Designing a minibinder for a DUF4180 domain-containing protein

A surface that mixes hydrophobic and polar groups sets a binder two tasks: to cover the nonpolar side chains, and to supply hydrogen bonds to the polar groups that lose water along with them. The largely helical site on this target, a DUF4180 domain-containing protein from Spirochaetota, is such a surface. All structures and outcomes here are computed, and none has been checked by experiment.

The target sequence is MDTNEHRINGVSVLEILDDNEVLSDIQDLLDIVSDFSVKRLIFRKEQINPDFFDLSTGLAGNILQKASTYRIHIGIVGDFSTVENKSLRDFIYESNQTKQIVFKPTVHDVLKVFCR

The starting binder, 80 residues long, is MDERKVELARRLFREYYPDFSDEEIDEIVEVLMEVFPSNFGDLGIAILKAFAYYIIDEIKSNEELKNPEDIIEYIKLFLR

The two are predicted to dock like this:
């Protein structure tokens, strides 16, 4: 797994660099956290199972619940300005308010949230 | 408790359990709304929706969780 570690203001954040899907389910998240000993991760939208973006699958809720339990912070980088589905738009907005799972257009924007 | 969250949860559980009575749905939703704040605090209706879909998927995946009483006991595990 290709990675880049960012260290800003004493906070470490691991960026996943692979060009393919690397986060298919909750176990993949937990494995990355364990293998790299990190609690703050950045994924691109394309690296995540598309079922995450269909709330009715339960995948987003599962990841949200586990991230909360294990105090994992997840940044998802992509263009979310074109999302038309109201439930997903509202989820993205509310999730950004928690700062637990954040949706931002760039890695830099995620780092601003995690490394304040 | 936000009444919009309660009503959303009722609609979701009725959709997936059309054979349960209104009273059975109400009992399930009551327990869910006790558990939800413990996991997420006083968060919005969209986060509740994501959580409810997760719980429904978990219940549907388990063939032993077919009646309201067993479903309620499963959901209560999040209070631990």
């Amino acid at each position: 797994m290709d990675t880049n570690e960012h260290r800003i203001n004493g906070v470490s954040v691991l960026e996943i660099l692979d060009d393919n899907e690397v986060l298919s389910d909750i176990q993949d998240l937990l494995d990355i956290v364990s293998d790299f000993s990190v609690k703050r991760l950045i994924f691109r939208k394309e690296q995540i199972n598309p079922d995450f973006f269909d709330l009715s699958t339960g995948l987003a809720g599962n990841i949200l619940q586990k991230a909360s339990t294990y105090r994992i912070h997840i940044g998802i980088v992509g263009d979310f300005s074109t999302v038309e589905n109201k439930s997903l738009r509202d989820f993205i907005y509310e999730s950004n308010q928690t700062k637990q799972i954040v949706f931002k257009p760039t890695v830099h924007d995620v780092l601003k949230v995690f490394c304040r | 408790m936000d009444e919009r969250k309660v009503e959303l949860a009722r609609r979701l559980f009725r959709e997936y359990y059309p054979d349960f009575s209104d009273e059975e749905i109400d009992e399930i939703v009551e327990v869910l709304m006790e558990v939800f704040p413990s996991n997420f605090g006083d968060l919005g209706i969209a986060i509740l929706k994501a959580f409810a879909y997760y719980i429904i998927d978990e219940i549907k995946s388990n063939e032993e969780l077919k009646n309201p009483e067993d479903i309620i006991e499963y959901i209560k595990l999040f209070l631990r």

The binder's third helix provides most of the starting interface. Its Ala46, Ile47 and Ala50 gather around target Phe91, and the backbone at positions 46 and 47 hydrogen-bonds to target Glu94. Binder Lys49, Tyr53 and Tyr54 extend this face, joined by Asn39 and Phe40 from the second helix and Leu43 from the intervening loop. Each variant is made from, and compared with, the best design so far, called the incumbent.

It would seem that A50V leaves predicted affinity for the target far lower. Binder Ala50 rests against target Phe91, whereas the valine variant has no reliably modelled complex. Valine adds two methyl groups close to the backbone, and the space beside the ring may be too tight for them.

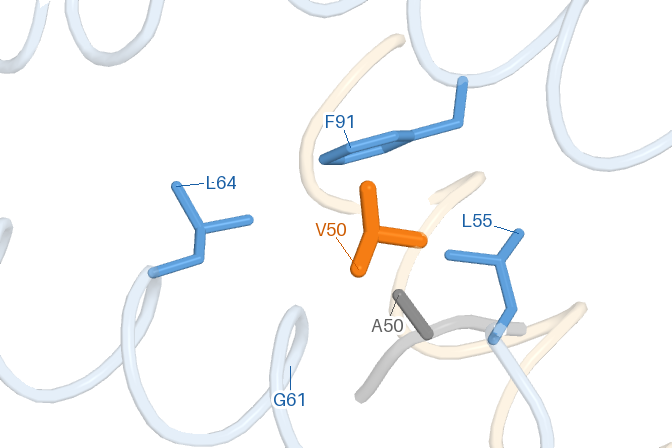
A50V is shown near target Leu55, Gly61, Leu64 and Phe91, with the old side chain gray, the new one orange and target residues blue. Dashes in these pictures mark polar contacts in a single prediction; some don't hold up in repeat predictions, and the text doesn't count them.

In the L43R variant, predicted recognition of the target is far poorer. The loop leucine lies against target Thr98, and with a long, charged arginine in its place this binder cannot be positioned with confidence. There are no new contacts to explain the loss.

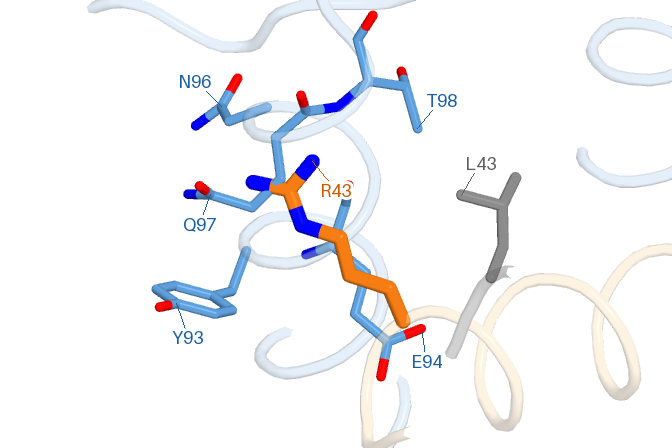
L43R is laid onto the earlier design's pose near target Glu94, Gln97 and Thr98.

Under D57E, the computed affinity moves sharply downward. Asp57, on the binder's third helix, only grazes target Thr57. Glutamate keeps the charge and adds one methylene group, yet no dependable complex emerges. So faint a contact does not account for so large an effect.

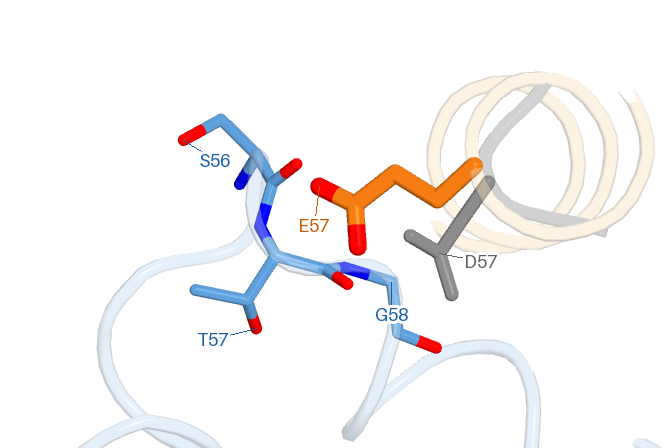
D57E is laid onto the earlier design's pose beside target Ser56, Thr57 and Gly58.

The predicted consequence of Y53F for complex formation is a large loss. Binder Tyr53 lies against target Leu55 and Ser56, and removing its hydroxyl leaves the binding mode unresolved. The hydroxyl may suit this partly polar spot, although it has no identified hydrogen bond to the target.

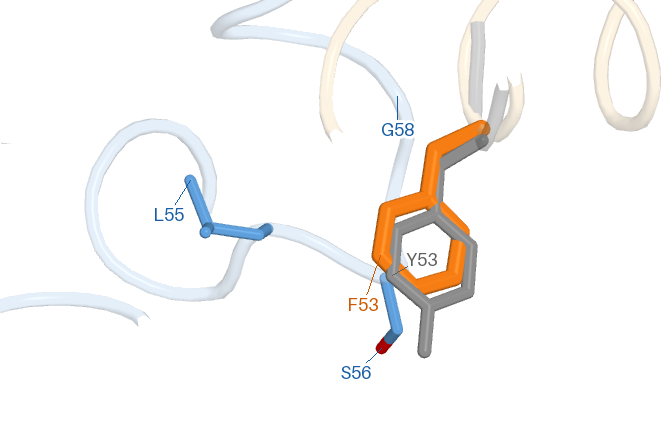
Y53F is superimposed on the earlier design's pose with target Leu55, Ser56 and Gly58.

I45K appears to leave modelled affinity much lower. Ile45, at the start of the binder's third helix, merely brushes target Glu94. A lysine might be expected to pair with that acid, but the variant finds no convincing placement. One possibility is that positive charge is unfavorable at the helix's amino end, which already carries a partial positive charge.

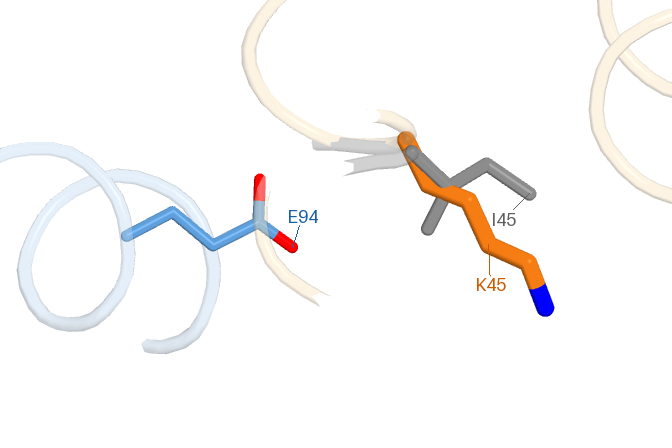
I45K is laid onto the earlier design's pose next to target Glu94.

With I47H, predicted recognition of the target is better. Binder Ile47 contacts target Leu64, Phe91 and Glu94, with a backbone hydrogen bond to Glu94. Histidine preserves all of this, reaches target Thr98 and forms a hydrogen bond to target Ser95. The likely advantage is that imidazole offers both a flat face for packing and nitrogens for a hydroxyl that isoleucine cannot satisfy. The I47H variant becomes the incumbent.

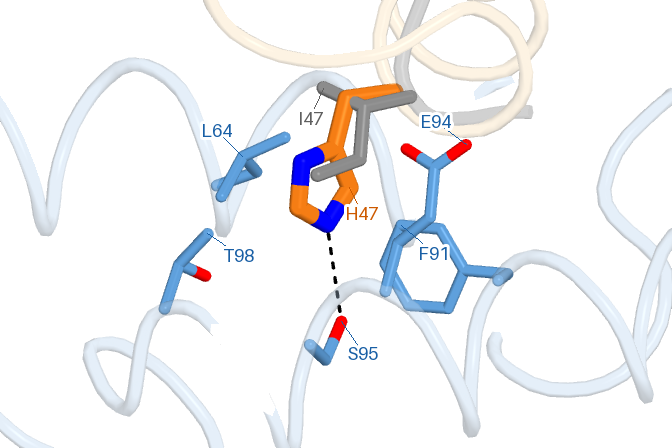
I47H is shown among target Leu64, Phe91, Glu94, Ser95 and Thr98.

Under A46K, the expected affinity falls steeply. In the incumbent, Ala46 sits against target Asp90 and Glu94, its backbone bonded to the latter. Despite these acidic neighbors, the lysine variant gives no trustworthy complex. The helix probably approaches too closely here to house a long side chain, whatever the attraction between charges.

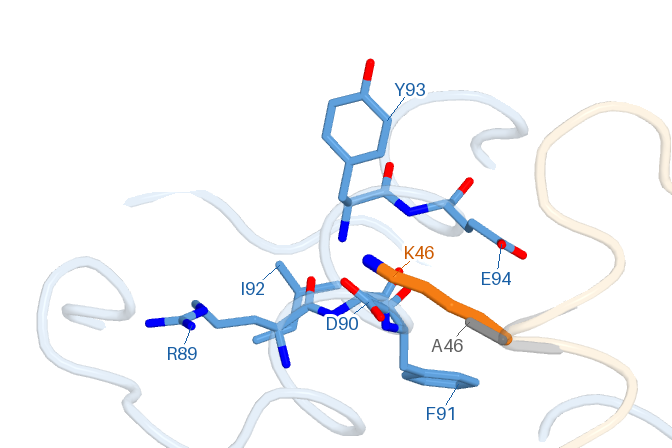
A46K is superimposed on the earlier design's pose near target Asp90, Phe91 and Glu94.

K49L makes essentially no difference to predicted complex formation. Binder Lys49 touches target Ser87 and hydrogen-bonds to it. Leucine only skims target Leu55 and Ser87, while binder His47 gains packing against target Ser95. Either the lysine's bond is worth little or the new packing offsets its loss. The incumbent keeps Lys49.

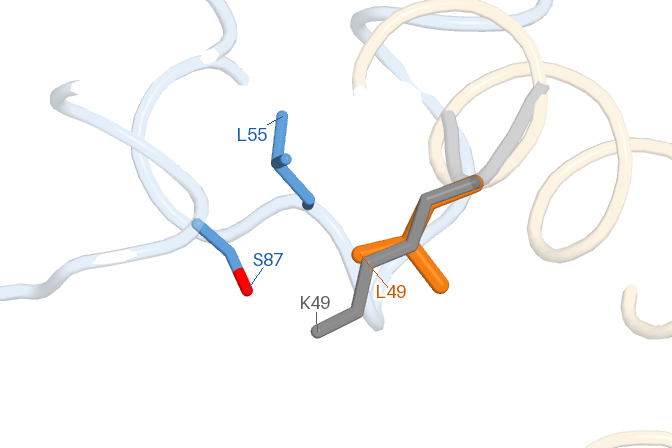
K49L is shown with target Leu55 and Ser87.

It would seem that A46I leaves computed affinity lower. Isoleucine retains the alanine's contacts with target Asp90 and Glu94, including the backbone bond, and adds target Phe91, but binder Lys49 loses its packing against target Ser87. The branched side chain may shift the helix a little, so that a contact gained locally is paid for elsewhere. Ala46 stays.

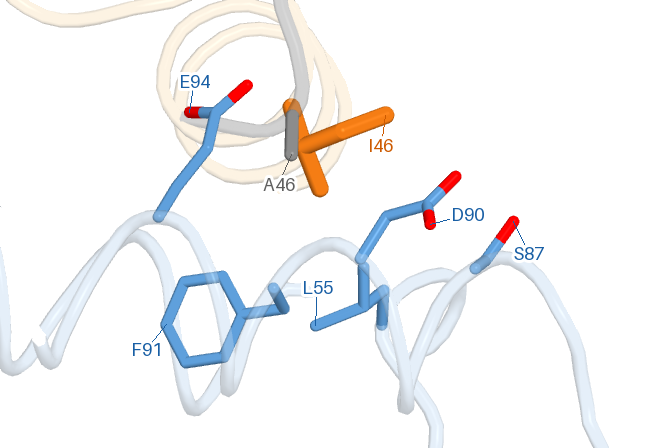
A46I is shown with target Leu55, Ser87, Asp90, Phe91 and Glu94.

In the Y54F variant, modelled recognition of the target is about the same. Binder Tyr54 lies across target Gly58, Gly61, Asn62 and Gln65 and hydrogen-bonds to target Lys66. Phenylalanine gives up that bond but covers the same residues, which suggests that the ring does most of the work. With no clear gain, the incumbent stands.

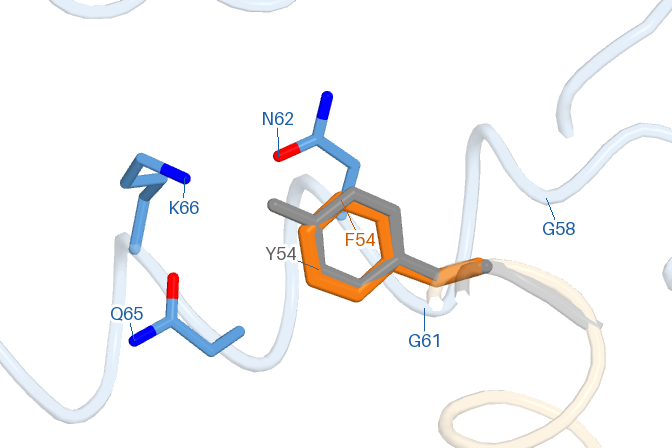
Y54F is shown against target Gly58, Gly61, Asn62, Gln65 and Lys66.

Under F40Q, the predicted affinity moves downward. Phe40, on the binder's second helix, contacts target Leu64, Gln65 and Ser68 in the incumbent, whereas glutamine makes no lasting contact. Binder Asn39 also loses its hydrogen bonds to target Gln65 and Ser68, and binder Leu43 leaves target Thr98. A new backbone bond from binder Gly44 to target Glu94 does not make up the difference. The ring probably anchors this whole flank, and Phe40 is retained.

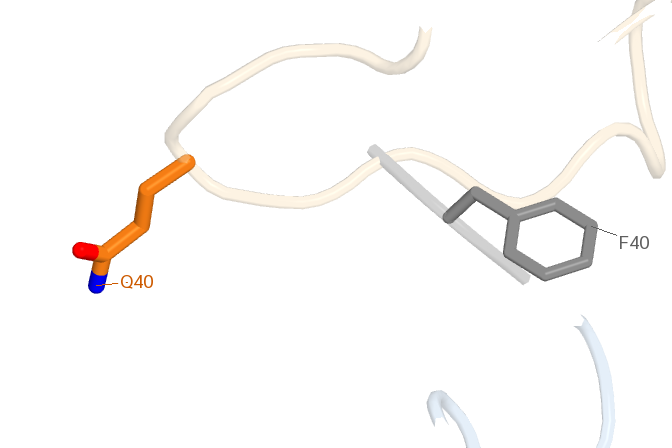
F40Q is shown with the old binder laid onto the new pose and no target residue near enough to draw.

For Y54E, the computed result is a large loss in complex formation. Glutamate still touches target Gly58, Gly61 and Asn62 and forms a hydrogen bond to Asn62, but the tyrosine's contacts with target Gln65 and Lys66 are gone. Since phenylalanine manages without the Lys66 bond, the likelier cause is the exchange of a ring for a charge. Glycines leave a flat stretch of surface that suits an aromatic face and offers a carboxylate little return for shedding water.

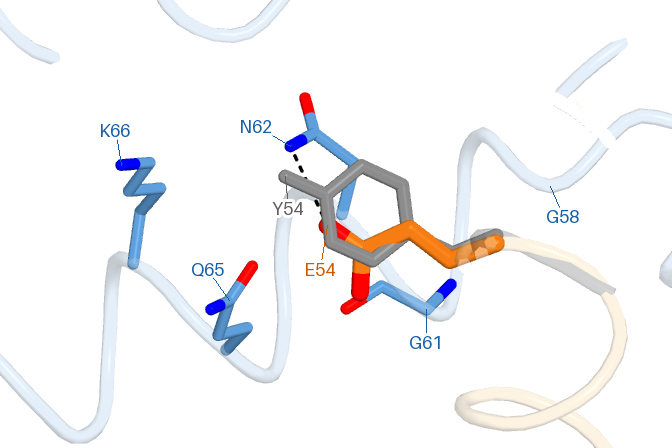
Y54E is shown beside target Gly58, Gly61, Asn62, Gln65 and Lys66.

L43R, now made in the binder carrying His47, appears to leave predicted affinity higher. Arginine maintains the leucine's contact with target Thr98 and adds a hydrogen bond to target Gln100, as befits a side chain with an aliphatic stem and a polar tip. A backbone bond to target Glu94 passes from binder Ile45 to Gly44, and binder Arg80 gains a hydrogen bond to target Ser68.

The same mutation fares very badly in the starting design, and the two backgrounds differ only at position 47. Perhaps His47, which also lies near target Thr98, settles the region enough for arginine to be useful. A mutation's value can thus depend on its neighbors, and I47H/L43R becomes the incumbent.

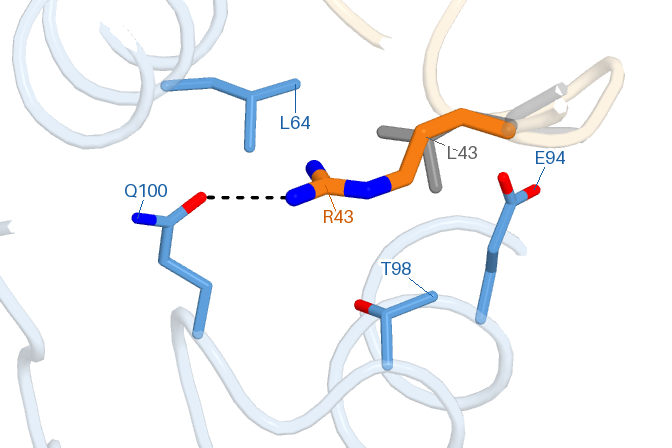
L43R is shown with target Leu64, Glu94, Thr98 and Gln100.

In the I45L variant, predicted recognition of the target is little changed. Both isomers make only glancing contact with target Glu94, so rearranging the hydrocarbon without adding charge presumably alters little that the target encounters. The incumbent keeps Ile45.

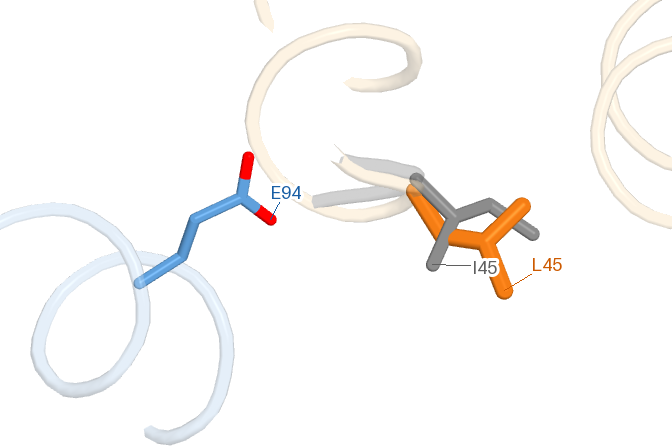
I45L is shown next to target Glu94.

Under A50S, the modelled affinity drops a long way. The alanine's contact with target Phe91 gives way to a complex too uncertain to interpret. Serine is only slightly larger, but it would bring a hydroxyl against a nonpolar ring. Taken with A50V, this suggests a position that needs both small size and nonpolar character.

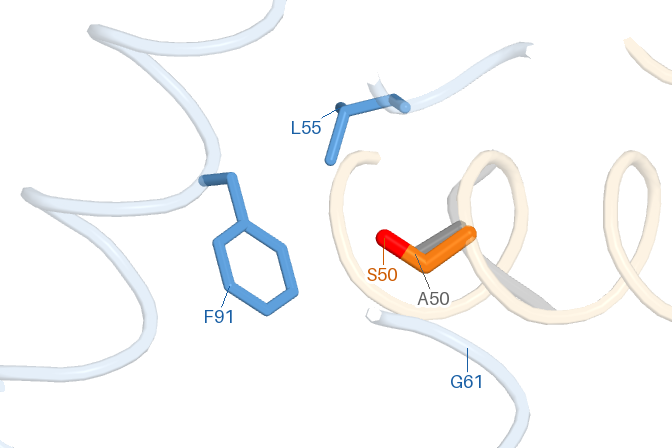
A50S is laid onto the earlier design's pose near target Leu55, Gly61 and Phe91.

K49R has no appreciable consequence for computed complex formation. Arginine stays in contact with target Ser87 but lacks the lysine's hydrogen bond. As with leucine, losing that bond seems to cost little, and the incumbent is unchanged.

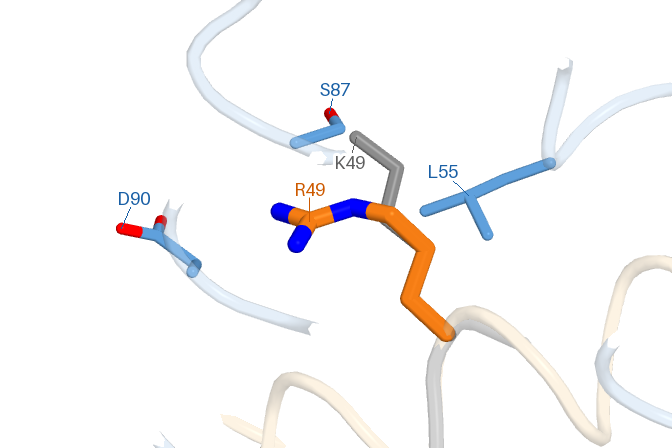
K49R is shown with target Leu55, Ser87 and Asp90.

It would seem that A46S leaves predicted affinity about where it was. Serine keeps the packing against target Asp90 and the backbone bond to target Glu94. It gives up packing against Glu94, but adds hydrogen bonds to that residue and to the backbone of Asp90. These may only repay the cost of removing water from the hydroxyl. Serine is evidently tolerated, probably because it is small, but it is not carried forward.

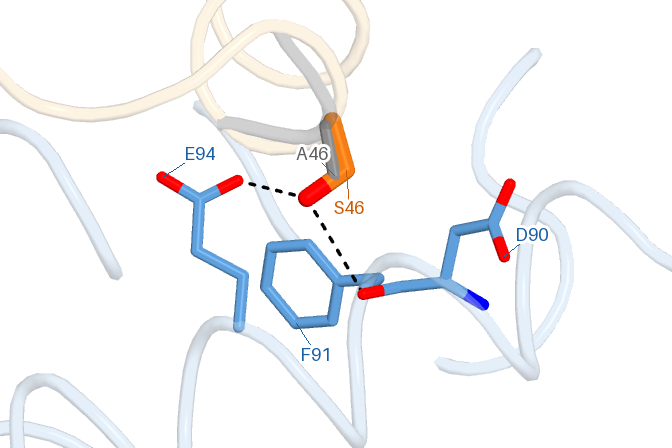
A46S is shown with target Asp90, Phe91 and Glu94.

The best design overall is I47H/L43R, which has a confidently modelled interface and is predicted to bind far better than the starting design.

Its sequence is MDERKVELARRLFREYYPDFSDEEIDEIVEVLMEVFPSNFGDRGIAHLKAFAYYIIDEIKSNEELKNPEDIIEYIKLFLR

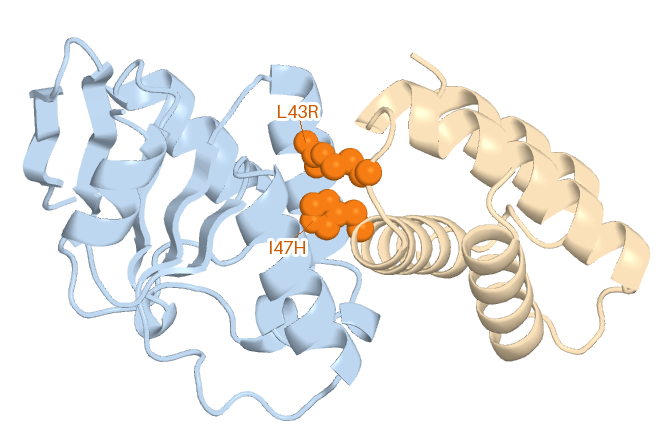
The whole final complex is shown with the target pale blue, the binder pale orange and the side chains introduced by I47H/L43R as orange spheres.

The predictions favor a binder whose third helix lies close against target Phe91 and presents backbone groups to target Glu94. That approach calls for alanine at binder position 50 and a small residue, alanine or serine, at 46. Beside them, the preferred side chains both pack and hydrogen-bond: His47 reaches target Ser95, and Arg43 reaches target Gln100, though the arginine helps only once the histidine is present. Aromatic residues carry the flanks, with Phe40 against target Leu64 and Gln65, tyrosine at 53 against target Leu55 and Ser56, and tyrosine or phenylalanine at 54 over the target's glycines.

Binder position 49 accepts lysine, arginine or leucine, and position 45 accepts isoleucine or leucine. The predictions disfavor bulk at 46, branching or polarity at 50, lysine at 45, and the replacement of a ring by glutamine at 40 or glutamate at 54. They also argue for leaving Tyr53 and Asp57 alone, since even conservative mutations there fare badly for reasons the contacts do not reveal.